Scientist: The target is an RlpA-like double-psi beta-barrel domain-containing protein from Caldicellulosiruptor: MVKEKKGAAGVILDSESAAHKTIKFWTRVKVTSLENGKSTTVKILDRGPYVQGRILDMVKTAFSKIHNPSKGIFRGKIEWPIQS

The starting antibody Fv, with heavy (HC) and light (LC) chains each numbered sequentially, is: VH: QVQLVESGGGLIQPGGSLRLSCAVSGFTFSDSPMTWVRQAPGKGLEWVSVIDEDGIIFYADSVVGRFTISRDNSKNTLYLQMNSLRAEDTAVYYCASVQPDEYGQPGFGYWGQGTLVTVSS VL: DIQMTQSPSTLSASVGDRVTITCRASQSIINYLAWYQQKPGKAPKLLIYDASNLYSGVPSRFSGSGSGTEFTLTISSLQPDDFATYYCQQLYNPNPLTFGQGTKVDIK

Structure prediction before any mutation:
């Protein structure tokens, strides 16, 4: 079973991972930009973001696979498996 | 058959150093987050550190700056370098592993037998 | 840090009794909670993950329930093998991972 959520993705500066408020840590999450269709996979190792409108903060190297990090934020979709 | 075997414990004076090892067999070590958990005599479990399959590390505040977790995937071995040891570091040290699946982390299902570290003058 | 508080600290029970142990988290951890059993001189053994899922090889007399901040481990009919100390652990925040202080189940 796969869960989907759409929202804004941001950049974090200090890990090779992503932060999400509720997804289990160590979960691998596919991120797709709704602006350009590019995708990458990140691992949840932290909690947050706590900024309104953001659903995921990504490590800079993962963010850069989709958009230039200077953009700071993009509209995206995240997908991950859930136990049925 | 899964096995985790800790070694390297012993008696050490305060300020000393020890290196613990955890030899792993029976599952794919290189895919697995590994952790150290300690238990002081007569006390509960205390998480010490974790290293994931990509080498990302977290430490408990009580050990950060003094302990270093590492892994050698070619030897299927987890390590804990313990420096500047204090009396409160006296504990049985367990290594443990989780097998994350596509749903995330289910808990620590594989444990070693523990190795005793005693820090005493 | 997320504090995990177990109650009771100790209990005495007889074979055949229904035993209930509670774990309370200082903030919501959703259902990201594990239960472990530990006997003297032995490593912990995983019993329950995700609050209610029975780990492989664990007898069905063990069950878990709860979400948010309050969780319960139940042994429906206590057996001689079940006299041990039980720990909960939150797996919601990976830094730090935290355990409850333990609950000892003694023979009455």
């Amino acid at each position: 079973m796969v869960k989907e959520k759409k929202g804004a993705a941001g950049v974090i500066l200090d890990s090779e991972s992503a932060a999400h408020k509720t997804i289990k840590f160590w979960t691998r999450v596919k991120v797709t930009s709704l602006e350009n269709g590019k995708s990458t996979t990140v691992k949840i190792l932290d909690r947050g973001p706590y900024v309104q409108g953001r659903i995921l903060d990504m490590v800079k190297t993962a963010f850069s696979k989709i958009h230039n990090p200077s953009k700071g934020i993009f509209r995206g979709k995240i997908e991950w498996p859930i136990q049925s | 058959q899964v096995q985790l075997v800790e070694s390297g414990g012993g008696l050490i004076q305060p300020g000393g150093s020890l290196r613990l090892s955890c030899a792993v067999s029976g599952f794919t070590f290189s895919d697995s987050p590994m952790t150290w958990v300690r238990q002081a005599p007569g006390k509960g479990l205390e998480w010490v550190s974790v290293i994931d399959e990509d080498g990302i590390i977290f430490y408990a505040d009580s050990v950060v700056g003094r302990f270093t977790i590492s892994r050698d995937n070619s030897k299927n071995t987890l390590y804990l370098q313990m420096n500047s040891l204090r009396a409160e570091d006296t504990a049985v040290y367990y290594c443990a592993s989780v097998q994350p699946d596509e749903y995330g982390q289910p808990g620590f299902g594989y444990w070693g037998q523990g190795t005793l570290v005693t820090v005493s003058s | 840090d997320i504090q995990m508080t177990q109650s009771p600290s100790t209990l005495s029970a007889s074979v055949g009794d229904r035993v209930t142990i509670t774990c309370r988290a200082s903030q919501s951890i959703i259902n990201y909670l594990a239960w472990y059993q530990q006997k003297p001189g032995k490593a912990p053994k995983l019993l329950i993950y995700d609050a209610s899922n029975l780990y492989s090889g664990v007898p069905s007399r063990f069950s878990g329930s709860g979400s948010g901040t309050e969780f319960t481990l139940t042994i429906s009919s206590l057996q001689p093998d079940d006299f041990a100390t039980y720990y909960c652990q939150q797996l919601y925040n990976p830094n730090p991972l935290t355990f409850g202080q333990g609950t000892k189940v003694d023979i009455k």

Colleague: Structures and outcomes here are computed, not measured, with each effect judged by comparing predicted interfaces.

Scientist: What do HC Asp52Phe, Asp54Gln and Ile56Val do, together with LC Asn93Gly?

Colleague: They are predicted to be tolerated without gain, so the starting design remains the incumbent. In CDR-H2, salt bridges to target Arg28 and Lys43 disappear, while HC Phe52 lies against target Trp26 and Leu45, and HC Gln54 meets target Asp14. New packing may offset the lost charge pairs.

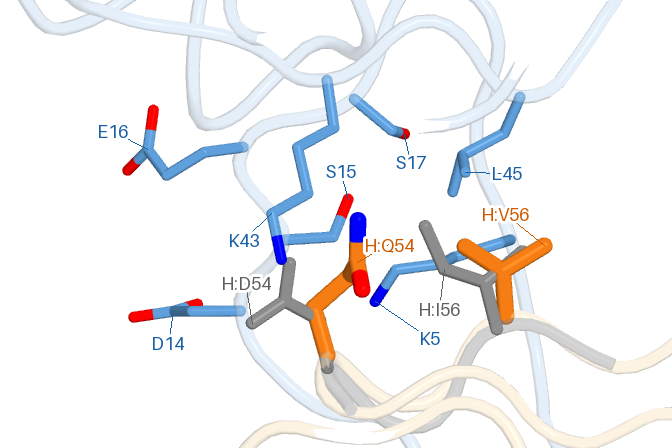
HC Asp54Gln and Ile56Val, with old side chains gray and new ones orange, near target Asp14, Glu16, Lys43 and Leu45 in blue. Here and below, any dashes link polar atoms that lie close in one sampled model; the description keeps to bonds found in a majority of the models.

Scientist: How about HC Phe58Arg with LC Asp50Met?

Colleague: Predicted affinity falls. No reliable pose emerges, so only the old contacts offer clues. Methionine cannot replace the salt bridge from LC Asp50 to target Lys24, and arginine puts a charge where HC Phe58 grazes the hydrophobic target Leu45.

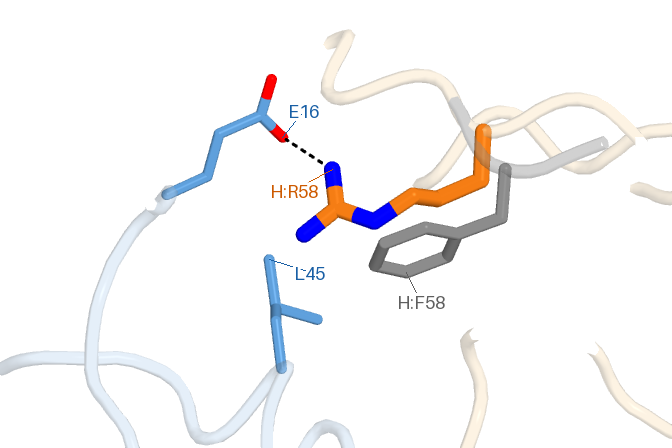
HC Phe58Arg with target Glu16 and Leu45.

Scientist: And HC Glu53Asp with LC Tyr92Glu?

Colleague: This candidate underperforms in silico, and its placement is uncertain. LC Tyr92, in CDR-L3, normally rests against target Arg47 and hydrogen-bonds to the backbone of target Lys21. Losing that ring seems a likelier cause than shortening the HC acid, though neither substitution is isolated.

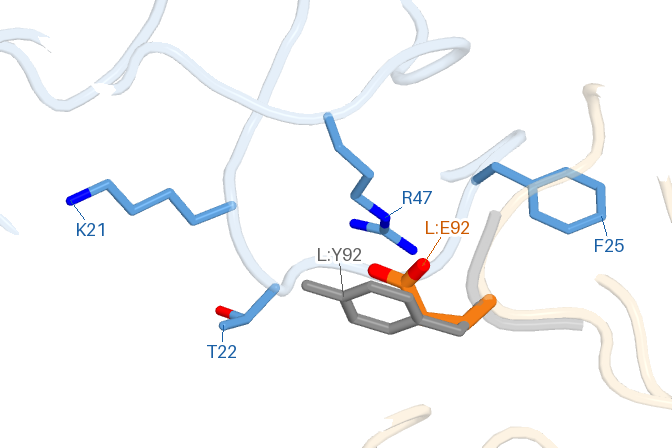
LC Tyr92Glu with target Lys21, Thr22, Phe25 and Arg47.

Scientist: What happens with HC Phe58Trp and Pro100Ala?

Colleague: Predicted affinity holds level, and the incumbent stays. The larger ring of HC Trp58 makes fuller contact with target Leu45, to no evident benefit. Neither proline nor alanine at HC position 100 steadily reaches the target.

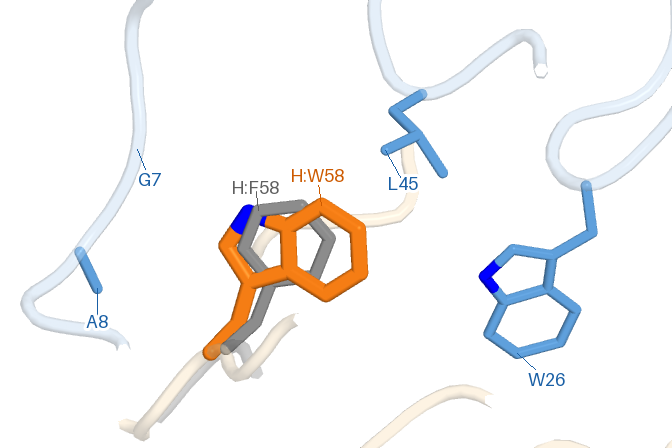
HC Phe58Trp with target Trp26 and Leu45.

Scientist: What about HC Glu53Asp, Pro100Leu and Gln105Val, plus LC Pro94Ile?

Colleague: The set is predicted to be advantageous, and all four enter the incumbent. HC Leu100 in CDR-H3 and LC Ile94 in CDR-L3 both gain contact with target Trp26. HC Val105 stays against that ring and adds a backbone-to-backbone hydrogen bond with target Phe25, while HC Asp53 preserves both salt bridges. Enclosing the target's aromatic pair in hydrophobic side chains plausibly helps, but no single substitution can take the credit.

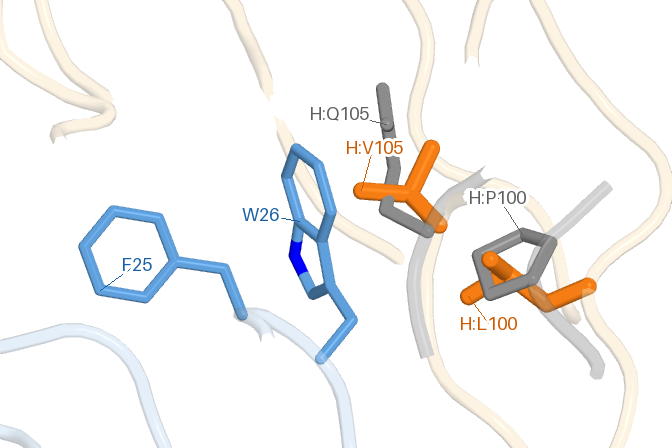
HC Gln105Val and Pro100Leu with target Phe25 and Trp26.

Scientist: How do HC Phe58Arg, Leu100Lys and Tyr103Glu fare with LC Ile30Phe?

Colleague: They are predicted to destabilize the complex. HC Lys100 loses leucine's contact with target Trp26. Where HC Tyr103 spans target Pro81, Ile82 and Gln83, glutamate reaches only the proline. LC Phe30 simply keeps the contact with target Thr22, so the cost may come from trading CDR-H3 packing for charges.

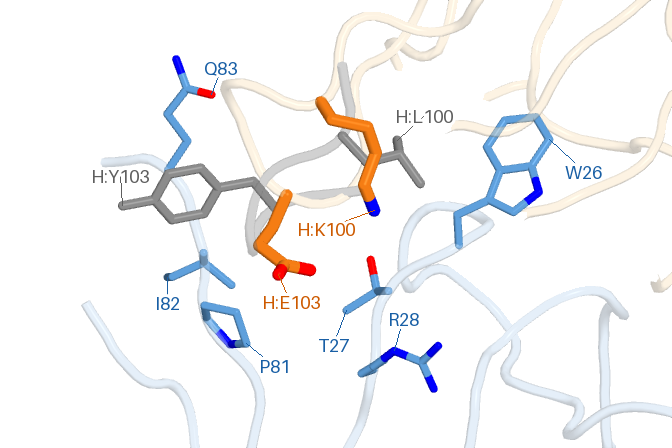
HC Tyr103Glu and Leu100Lys with target Trp26, Pro81, Ile82 and Gln83.

Scientist: What follows from HC Asp52Thr and LC Asn53Leu?

Colleague: Predicted affinity drops. HC Thr52 still meets target Trp26 but cannot form a salt bridge with target Lys43. The pose shifts, and despite some new contacts, HC Asp53 and Asp54 both lose their bridges to target Arg28. LC position 53 only skims target Gln83 either way, so suspicion falls on threonine, which has neither aspartate's charge nor phenylalanine's bulk.

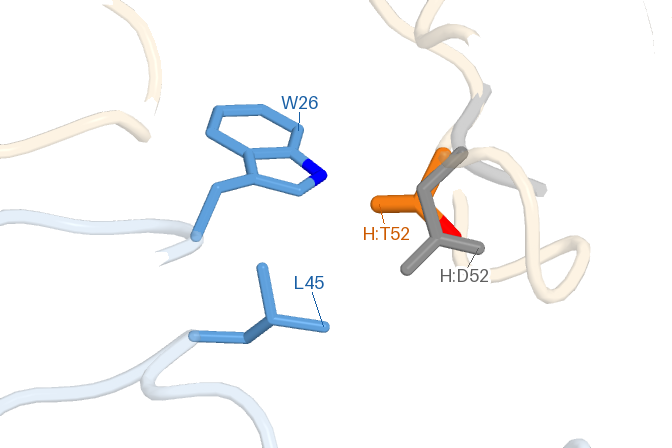
HC Asp52Thr with target Trp26 and Leu45.

Scientist: And HC Asp54Asn paired with LC Ile30Trp?

Colleague: The pair is predicted to be damaging. Neutral HC Asn54 gives up salt bridges to target Arg28 and Lys43, while LC Trp30 finds no partner beyond target Thr22. Either the lost charge or the added bulk could be responsible, since the first candidate tolerates a neutral HC residue 54.

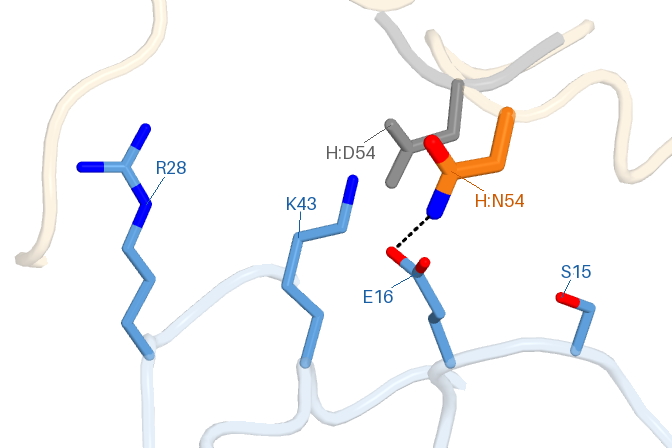
HC Asp54Asn with target Glu16, Arg28 and Lys43.

Scientist: Suppose HC Asp53Arg and Ile56Val accompany LC Asp50Gly and Ile94Pro?

Colleague: Predicted affinity falls sharply, with no trustworthy pose to inspect. HC Arg53 might repel target Arg28 and Lys43, LC Gly50 removes the acid facing target Lys24, and LC Pro94 undoes part of the accepted set. Their shares cannot be separated.

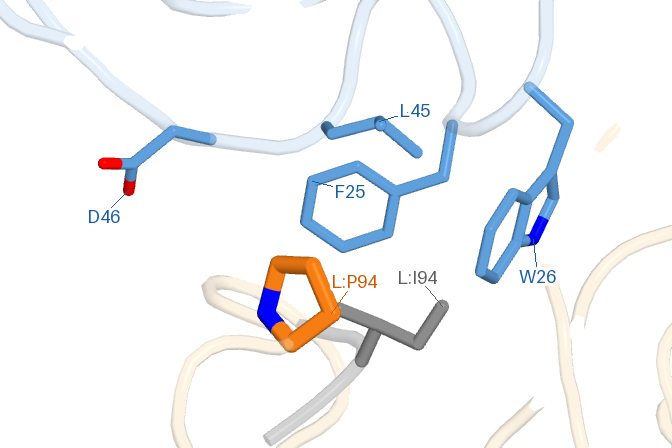
LC Ile94Pro with target Phe25, Trp26, Leu45 and Asp46.

Scientist: What do LC Leu91Phe and Tyr92Lys do?

Colleague: They underperform badly in silico. The binding geometry is unresolved, but lysine would replace the ring lying on target Arg47 with a like charge. LC Phe91 could also crowd the space near target Phe25.

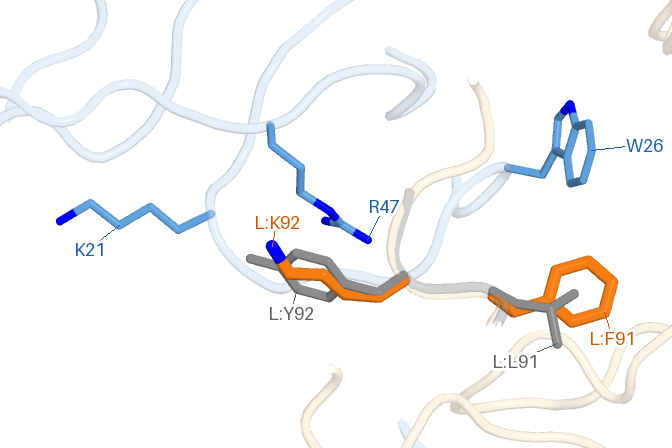
LC Tyr92Lys and Leu91Phe with target Lys21, Trp26 and Arg47.

Scientist: How does HC Asp52Thr fare alongside HC Gly104Ala?

Colleague: This candidate is predicted to destabilize the complex greatly. Threonine again forfeits the bridge to target Lys43. HC Gly104 lightly borders target Lys24 through Thr27, whereas alanine only brushes target Gln83. The loop may need glycine's small size or flexibility, although alanine is never tried alone.

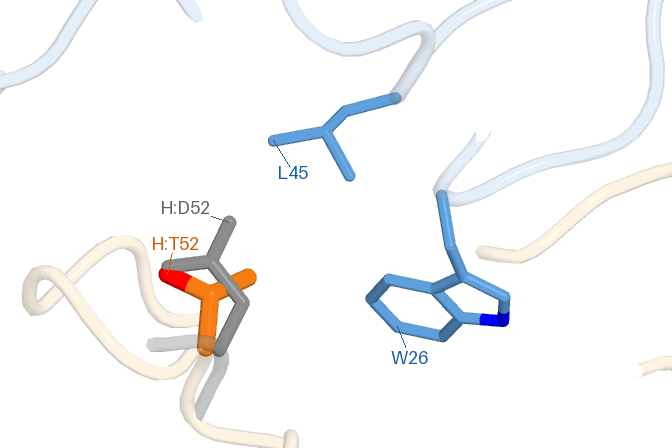
HC Asp52Thr beside target Trp26 and Leu45.

Scientist: What about HC Asp54Gln with LC Tyr92Gln?

Colleague: They are predicted to be severely damaging. HC Gln54 loses both salt bridges, and HC Asp53 loses its bridge to target Arg28. LC Gln92 hydrogen-bonds to target Arg47 but lacks tyrosine's packing there and its bond to target Lys21. A polar contact may be a poor replacement for the ring.

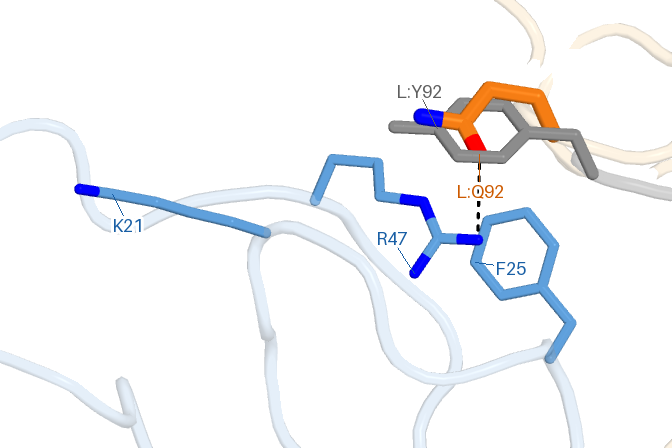
LC Tyr92Gln with target Lys21, Phe25 and Arg47.

Scientist: And HC Pro106Ile with LC Asn95Pro?

Colleague: Predicted affinity rises, and both are carried forward. Neither new residue steadily touches the target. However, the HC Tyr103 backbone gains a hydrogen bond to target Thr27, and HC Val105 gains packing and a backbone hydrogen bond with target Lys24. Changing prolines may reshape the loops enough to outweigh two lost contacts, HC Asp54 with target Arg28 and LC Ile94 with target Trp26.

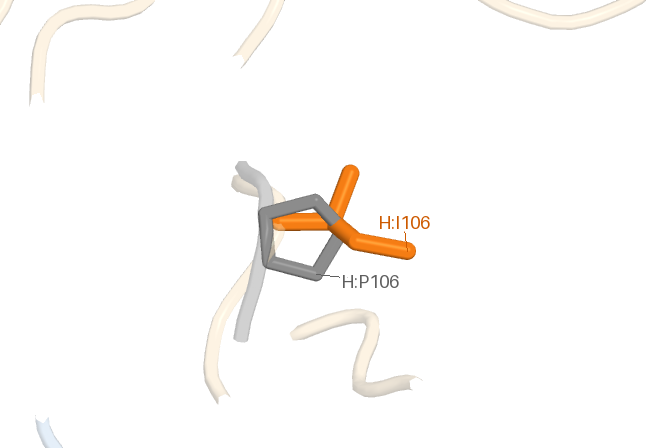
HC Pro106Ile, with no target residue near enough to draw.

Scientist: What comes of HC Tyr59Leu and Tyr103Phe?

Colleague: They are predicted to be neutral, leaving the incumbent unchanged. HC Phe103 keeps the packing along target Pro81 to Gln83 and the backbone bond to target Thr27, suggesting that the hydroxyl is dispensable. HC position 59 has no lasting target contact in either form.

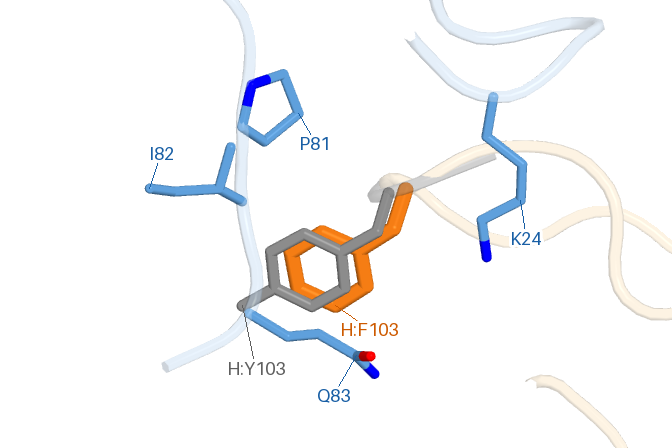
HC Tyr103Phe with target Lys24, Pro81, Ile82 and Gln83.

Scientist: How about HC Asp53Thr with LC Asn53Leu?

Colleague: This candidate outperforms the incumbent in silico and replaces it. The contacts do not explain why: HC Thr53 surrenders the salt bridges to target Arg28 and Lys43, and LC Leu53, like asparagine, merely grazes target Gln83.

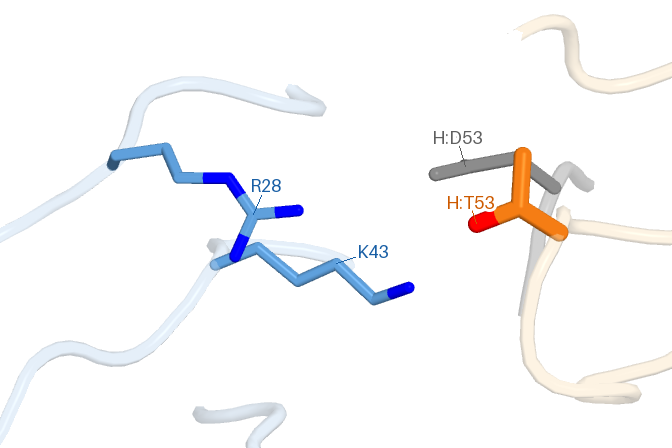
HC Asp53Thr with target Arg28 and Lys43.

Scientist: And HC Val105Asn with LC Leu53Asn?

Colleague: Predicted affinity falls steeply. HC Asn105 keeps the backbone hydrogen bonds and the contact with target Trp26, but loses valine's packing against target Lys24 and Phe25. LC Asp50 also stops packing against that lysine. This suggests that HC position 105 benefits from a nonpolar side chain, though the LC reversion may contribute.

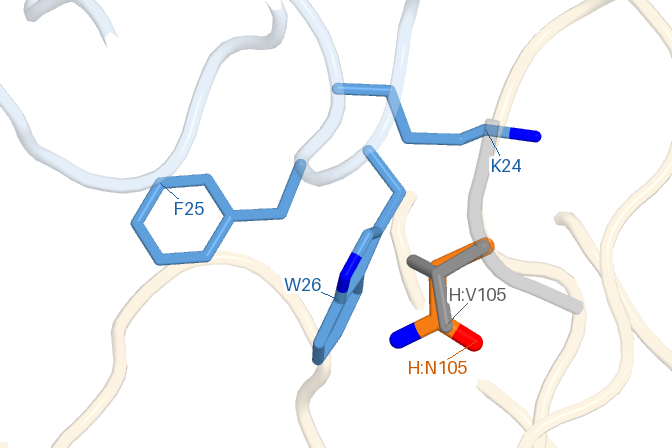
HC Val105Asn with target Lys24, Phe25 and Trp26.

Scientist: Which design is best overall?

Colleague: It carries HC Glu53Thr, Pro100Leu, Gln105Val and Pro106Ile with LC Asn53Leu, Pro94Ile and Asn95Pro, and far outperforms the start in silico: VH: QVQLVESGGGLIQPGGSLRLSCAVSGFTFSDSPMTWVRQAPGKGLEWVSVIDTDGIIFYADSVVGRFTISRDNSKNTLYLQMNSLRAEDTAVYYCASVQLDEYGVIGFGYWGQGTLVTVSS VL: DIQMTQSPSTLSASVGDRVTITCRASQSIINYLAWYQQKPGKAPKLLIYDASLLYSGVPSRFSGSGSGTEFTLTISSLQPDDFATYYCQQLYNIPPLTFGQGTKVDIK

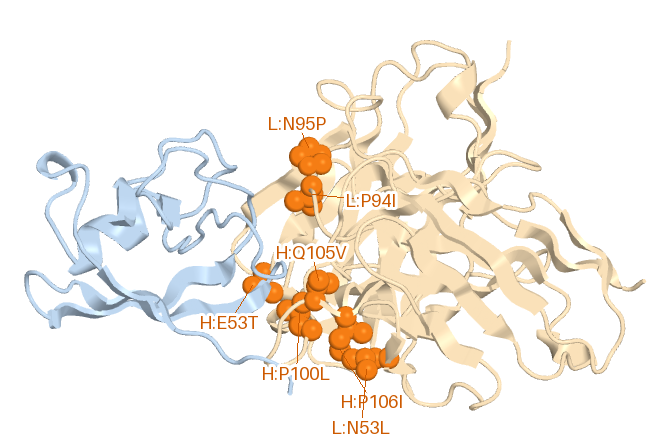
The final complex, with the target pale blue, the binder pale orange and side chains that differ from the start as orange spheres.

Scientist: So what does this target want from a binder?

Colleague: The predictions favor hydrophobic side chains around target Phe25 and Trp26, supplied by HC Pro33, Val50, Leu100 and Val105 and LC Ile94. They also favor a CDR-H3 backbone that hydrogen-bonds to target Lys24, Phe25 and Thr27, apparently helped by loop residues with no steady contact of their own. Aromatic rings suit two further sites: LC Tyr92 against target Arg47, and tyrosine or phenylalanine at HC position 103 against target Pro81 to Gln83.

The favored design pairs HC Asp52 and Asp54 with target Lys43 and LC Asp50 with target Lys24, but needs no salt bridge to target Arg28. Because the substitutions come in groups, each warning is an inference. Still, the predictions argue against charges at HC positions 100 and 103, asparagine at HC 105, enlarging HC Gly104, removing the ring at LC 92, and dropping the lysine-facing acids without compensating packing.